The surface covered by this minibinder comprised an exposed β-strand, the largely hydrophobic sheet beside it and the flanking helices of the tRNA (adenine37-N(6))-methyltransferase TrmN6 from Lactobacillales. All structures were computed, and every change in binding described here was predicted rather than measured.

Target sequence: MCNPPYFKVDPHSNLNESEHYLLARHEITTNLQEICRSAQSILKSNGRLAMVHRPDRLLDILDTLQRHNLAPKRLQFVYPKREKEANMLLIEAIKDGSTSGFKVLPPLIVHNDDGSYTPELEEIYYGS

Starting binder sequence: DEFELALAIAYRFIKESPNFIFIIPKGKGIVVAVPVDPKDPRRFRLYYFENGKLELIEEVEVSQ

Folding the sequences together gives this model.
């Protein structure tokens, strides 16, 4: 029952290339900062945030979370198949949590070599 | 669907906490999933967030 969302994006039209590049960089940084500020306003103390994101944003994510008192606690990389690069990460952070105890969990592999779901992936879809 | 997979993985990750949110990238923004009722964390309101603006999209349930 999940329909694709409709959304509106403010265009940055009519900007020269230099200004467009600077705005795009600011927009990316602002999005992470705004995400963390929104999480702070929504969550109660000790509330948890789960973020799904690209693995190549990991350093920015960790830095921004910590700057906003969202203590990273668990990180899991997700791989489409064994021997491929991770294409997704999942990170948990706790509002007002301690910065100690950060764990990198075992990888989640989505498919076996034959293309079928791994047992862990089947548990996610069918085990609850 | 990549979004549905991300939501399922995120839900499994923290489903036993009544005080949580999920954040999942979509396009140039993100989708924020917030529980409708802390006592029933299987139902979520989905919001689209971009450029500091939230827009309510729909309400979903992730289990049978």
């Amino acid at each position: 029952m999940c329909n694709p969302p409709y959304f509106k994006v403010d265009p940055h039209s009519n900007l020269n290339e230099s200004e467009h590049y600077l705005l795009a960089r600011h927009e990316i940084t602002t999005n992470l900062q705004e995400i963390c500020r929104s999480a702070q306003s929504i969550l109660k103390s000790n509330g948890r945030l789960a973020m799904v994101h690209r693995p190549d944003r990991l350093l920015d994510i960790l830095d921004t979370l910590q700057r906003h008192n969202l203590a990273p606690k668990r990180l899991q990389f997700v791989y489409p198949k064994r021997e491929k690069e991770a294409n997704m990460l999942l990170i948990e952070a706790i509002k007002d949590g301690s910065t100690s105890g950060f764990k990198v969990l075992p990888p989640l592999i989505v498919h076996n070599d034959d293309g079928s779901y791994t047992p862990e992936l089947e548990e996610i879809y069918y085990g609850s | 669907d990549e979004f549905e997979l991300a939501l399922a993985i995120a839900y499994r990750f923290i489903k036993e906490s009544p005080n949580f949110i999920f954040i999942i990238p979509k396009g140039k923004g993100i989708v924020v999933a917030v529980p409708v009722d802390p006592k029933d964390p299987r139902r979520f309101r989905l919001y689209y967030f971009e450029n500091g603006k939230l827009e309510l999209i729909e309400e979903v349930e992730v289990s049978q």

In the starting model, binder I21 and I23 formed backbone hydrogen bonds with target R48, A50 and V52, while the binder's first helix lay across the sheet. Each design was made from, and compared with, the best sequence up to that point, termed the parent sequence. All substitutions were in the binder.

Substituting P to A at position 25 gave a poorer predicted binder. P25, in the first strand, had rested against target V52 and H53, and the alanine variant could not be placed reliably. The proline ring may have supplied both a close fit and backbone rigidity.

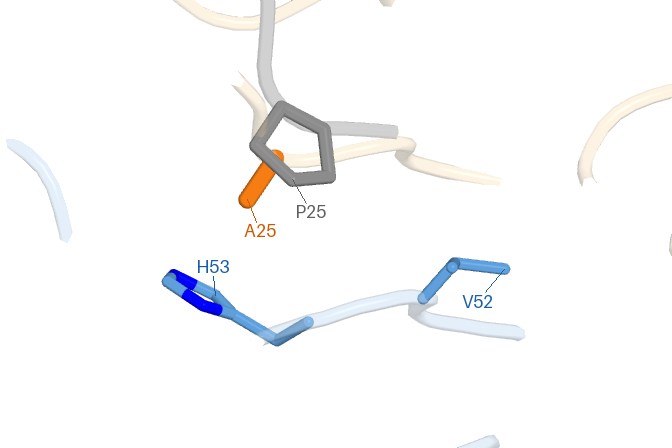
P to A at position 25, overlaid on the parent pose near target V52 and H53, with the old side chain gray, the new one orange and target residues blue. Here and below, any dashes link polar atoms that lie close in one sampled model; the text follows the consensus of the predictions, so the two can differ.

With L to M at position 5, A to T at position 6 and F to T at position 20, predicted affinity increased greatly. In the helix, residue 5 moved from target L121 and Y125 to Y117, and residue 6 stayed against V52. In the loop, T20 reached target L49 and A50 as well as R48. The binder shifted, bringing its I9 to target M88 and letting its S17 hydrogen-bond to target E92, while its I14 lost contact. No single substitution could be credited, and all three entered the parent sequence.

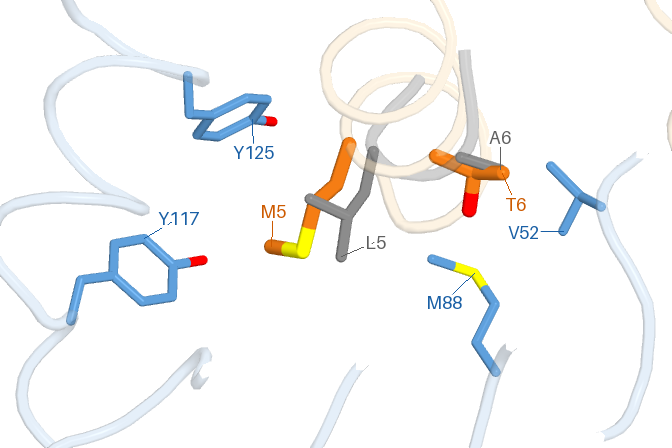
L to M at position 5 and A to T at position 6, with the old binder overlaid on the new pose near target V52, M88, Y117 and Y125.

Changing I to V at position 21 was predicted to be harmless, without offering a gain. Valine retained the contact with target L43 and the backbone bonds to R48 and A50, so the extra methyl group appeared dispensable. The parent sequence was kept.

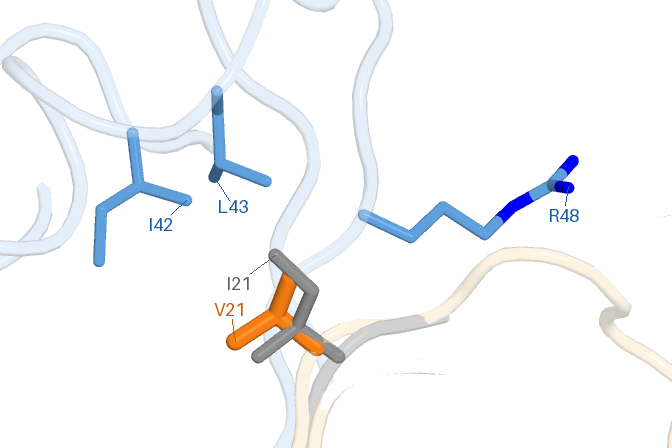
I to V at position 21, with target I42, L43 and R48.

A design combining F to P at position 13, I to K at position 30 and F to Y at position 49 was a far poorer predicted binder. No dependable pose emerged. F13 had nestled among target A50, R74, Q76, L90, I91, E92 and L105, with a hydrogen bond to R74 involving the backbone. Proline may have distorted the helix, although the charge replacing I30, beside target I35, could also have contributed. F49 had only grazed target E34.

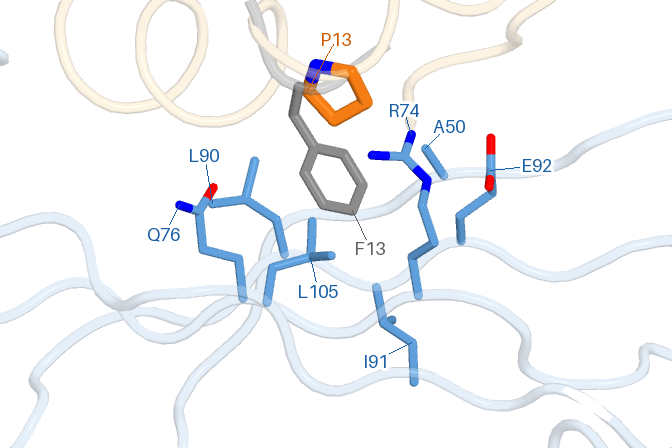
F to P at position 13, overlaid on the parent pose among target residues including R74, L90 and L105.

Predicted affinity decreased with F to M at position 13, E to K at position 61 and S to E at position 63. Methionine kept only target L90 from the phenylalanine's pocket, and the bond from binder S17 switched from target E92 to R48. Positions 61 and 63 made no lasting contact before or after, which suggested, without proving, that losing the aromatic ring was responsible.

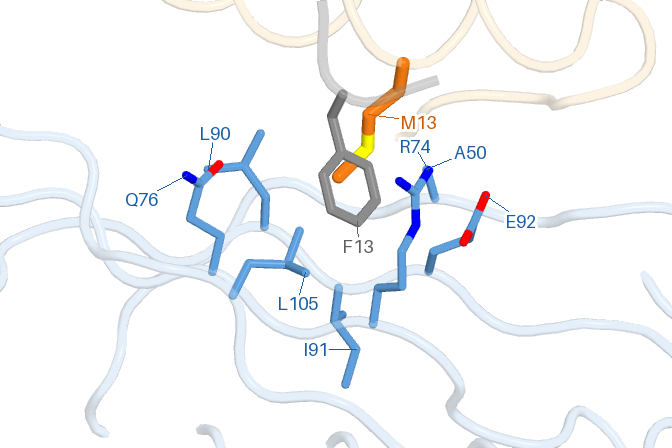
F to M at position 13, with target residues including R74, L90, E92 and L105.

The combination of T to F at position 20, I to A at position 23 and I to A at position 30 was predicted to be harmful. F20 touched only target R48, and A23 kept its backbone bonds but lost target L49. Both alanines still met target I35, but presumably covered this hydrophobic patch less fully.

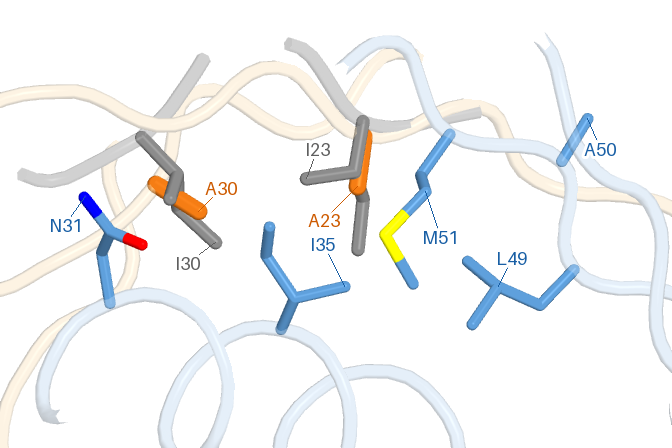
I to A at positions 23 and 30, with target residues including I35, L49 and M51.

G to K at position 29 left predicted affinity essentially unchanged. Neither residue at this site in the second strand engaged the target consistently, which probably explained the tolerance. The lysine was not carried forward.

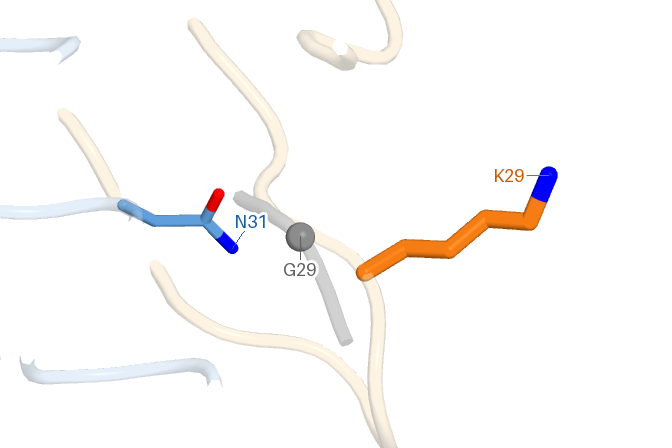
G to K at position 29, near target N31.

The design with F to I at position 22 was a much better predicted binder. Phenylalanine had leaned on target A50, whereas isoleucine scarcely reached it, so direct contact did not explain the gain. A β-branched residue may have suited the strand or let the binder settle differently. In the shifted pose, binder D1 made a backbone-mediated hydrogen bond with target Y125, binder R12 lay against target E120, and binder I21 reached target L49. This design became the parent sequence.

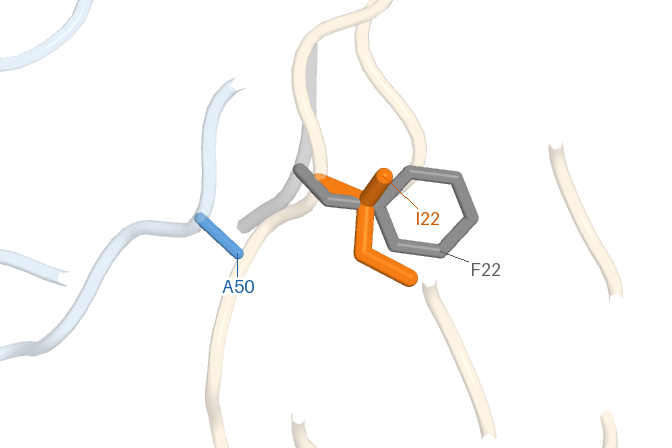
F to I at position 22, beside target A50.

Replacing T to E at position 20 decreased predicted affinity. Glutamate kept target R48 and L49 and added a hydrogen bond to the A50 backbone, but its carboxylate came close to target E92. Repulsion may have outweighed the new bond, and the link between binder D1 and target Y125 was also lost.

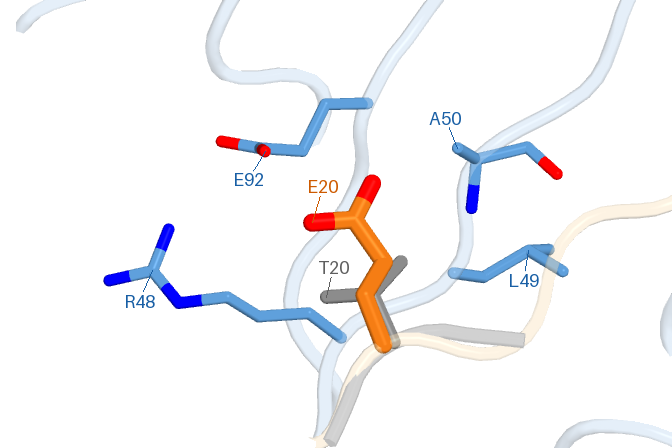
T to E at position 20, with the old binder overlaid on the new pose near target R48, L49, A50 and E92.

Together, F to E at position 13, T to D at position 20 and Q to H at position 64 were predicted to be very harmful. The binding mode became uncertain. A carboxylate replacing the pocket-filling ring, and another replacing T20, could both have clashed electrostatically with target E92. Q64 had only brushed the target's C-terminal end.

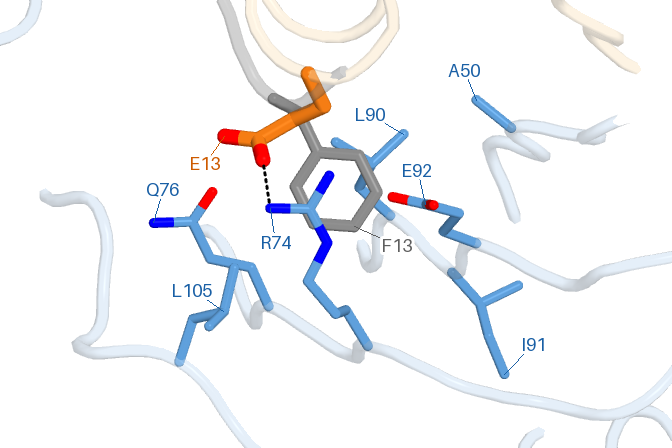
F to E at position 13, with target residues including R74, L90, E92 and L105.

Predicted affinity fell sharply with I to K at position 22, P to V at position 25 and F to Y at position 49. The model gave no trustworthy placement. I22 and F49 had made only marginal contact, so their replacements may have disturbed the binder's own fold, while valine removed the proline ring beside target V52 and H53. These effects could not be separated.

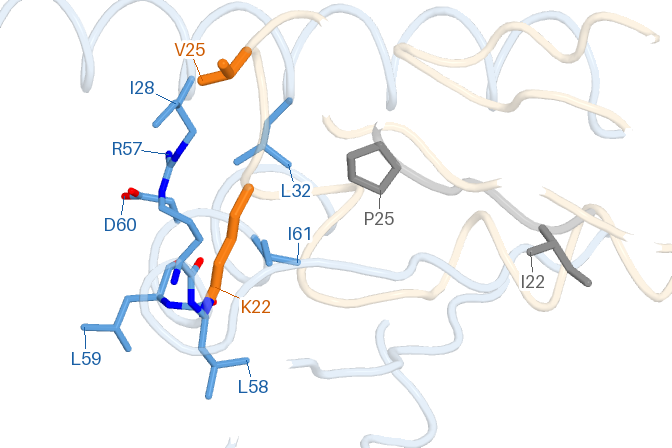
P to V at position 25 and I to K at position 22, overlaid on the parent pose, with target residues including L32, R57 and L58.

Introducing I to W at position 24, P to N at position 25 and R to Y at position 42 produced a much poorer predicted binder. The bulky tryptophan nearly lost the contact that isoleucine had made with target V52. Asparagine exchanged the proline's contacts with V52 and H53 for a hydrogen bond to H53, and position 42 stayed uninvolved. The polar bond apparently could not replace nonpolar coverage of V52.

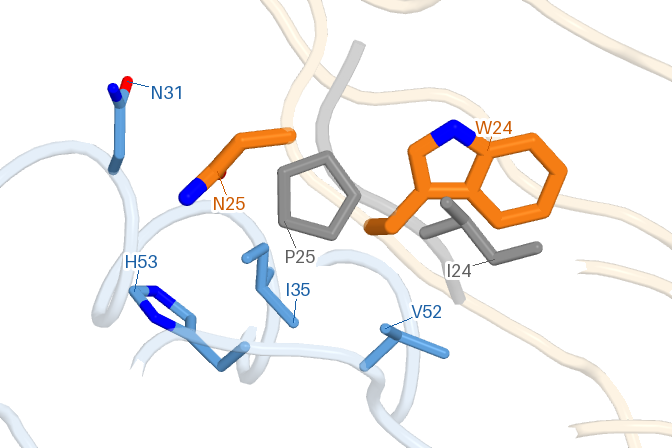
P to N at position 25 and I to W at position 24, with target N31, I35, V52 and H53.

For I to Y at position 9, F to I at position 13 and T to E at position 20, the predicted effect was severely harmful. No convincing pose was obtained. I9 had fitted among target M88, L90, L108 and L121, where tyrosine may have been too large. The design also lacked the F13 ring and carried the glutamate that had been unfavorable alone.

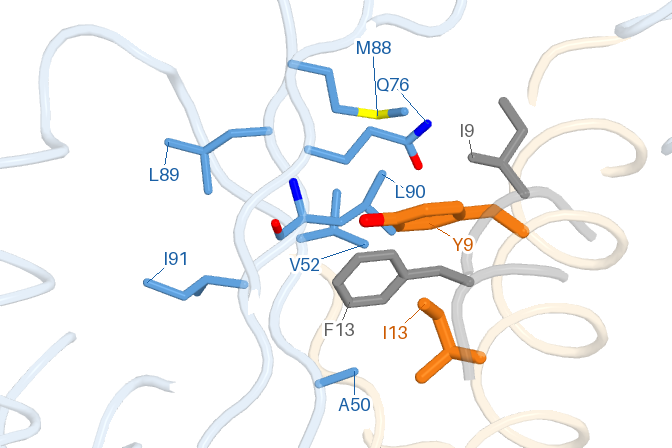
F to I at position 13 and I to Y at position 9, overlaid on the parent pose near target residues including Q76, M88 and L90.

E to D at position 4 was predicted to be neutral. Shortening this helix side chain removed only a glancing contact with target Y125, which seemed to matter little. The parent sequence remained in place.

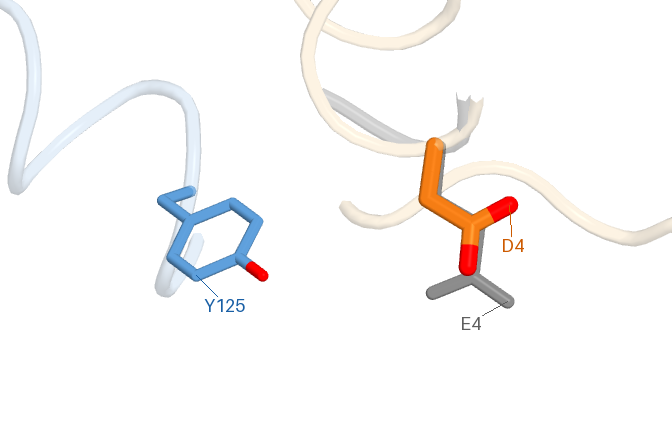
E to D at position 4, near target Y125.

With M to L at position 5, T to F at position 20 and I to L at position 23, predicted affinity hardly moved, and the design was not adopted. L5 traded target Y117 for L121, and F20 gave up target L49. L23 picked up L49 while keeping I35, M51 and the backbone bonds. The two reversions therefore seemed tolerable in this setting, although leucine at 23 may have offset a loss.

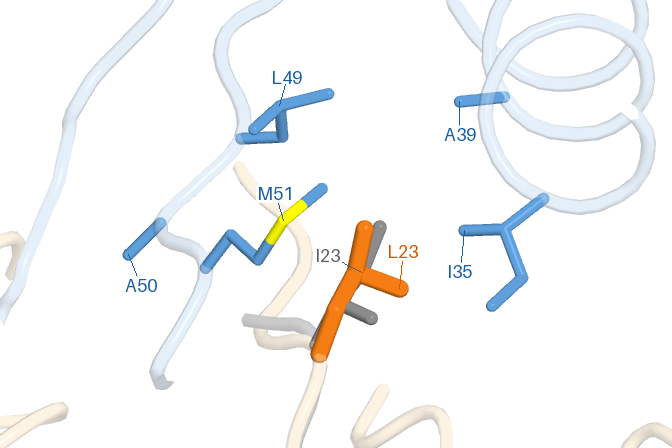
I to L at position 23, with target residues including I35, L49 and M51.

Substituting A to R at position 10 greatly decreased predicted affinity. Alanine in the helix had sat just within reach of target V52 and L90, and arginine pressed against both, as well as M51. The binder shifted, its I9 losing target M88 and L121 and its R12 no longer lying against target E120. A long, charged side chain probably fitted poorly in this tight hydrophobic space.

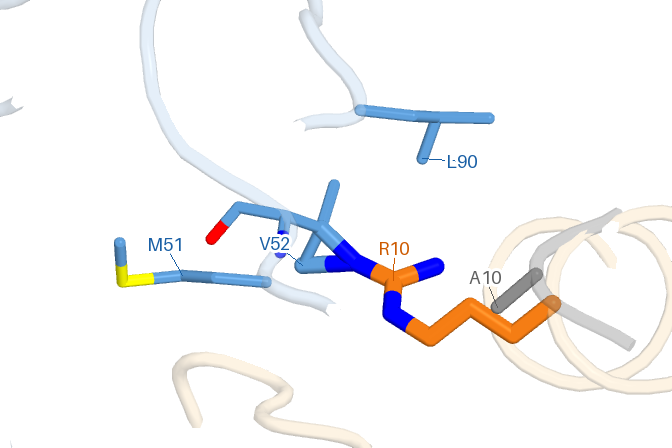
A to R at position 10, with target M51, V52 and L90.

The best design overall, a far better predicted binder than the start and with a confidently modelled interface, carried L to M at position 5, A to T at position 6, F to T at position 20 and F to I at position 22.

Final binder sequence: DEFEMTLAIAYRFIKESPNTIIIIPKGKGIVVAVPVDPKDPRRFRLYYFENGKLELIEEVEVSQ

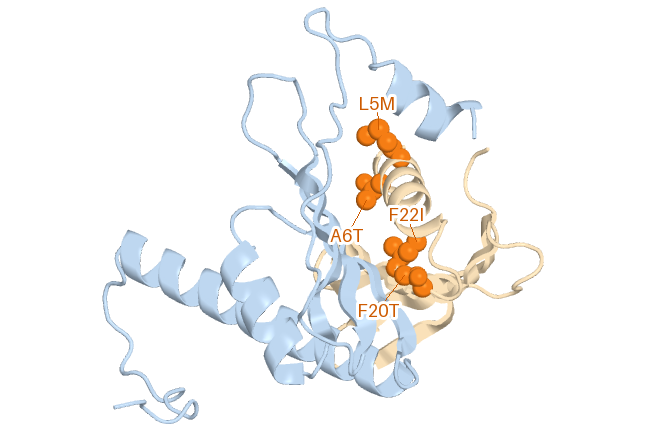
The final complex, with the target pale blue, the binder pale orange and the substituted side chains as orange spheres.

Overall, the predictions favored a binder strand paired with target R48 to V52, with aliphatic side chains at binder positions 21, 23, 24 and 30, isoleucine over phenylalanine at 22, and proline at 25. On the helix, they favored I9 in the hydrophobic patch around target L90, a small residue at 10 and phenylalanine in the pocket at 13, although 9 and 13 were varied only in combinations. The best model also held T6 against target V52, M5 beside target Y117 and Y125, and a salt bridge from R12 to target E120. The predictions disfavored negative charge at binder position 20 near target E92, long charged residues against the hydrophobic sheet, and loss of nonpolar coverage around target I35 and V52.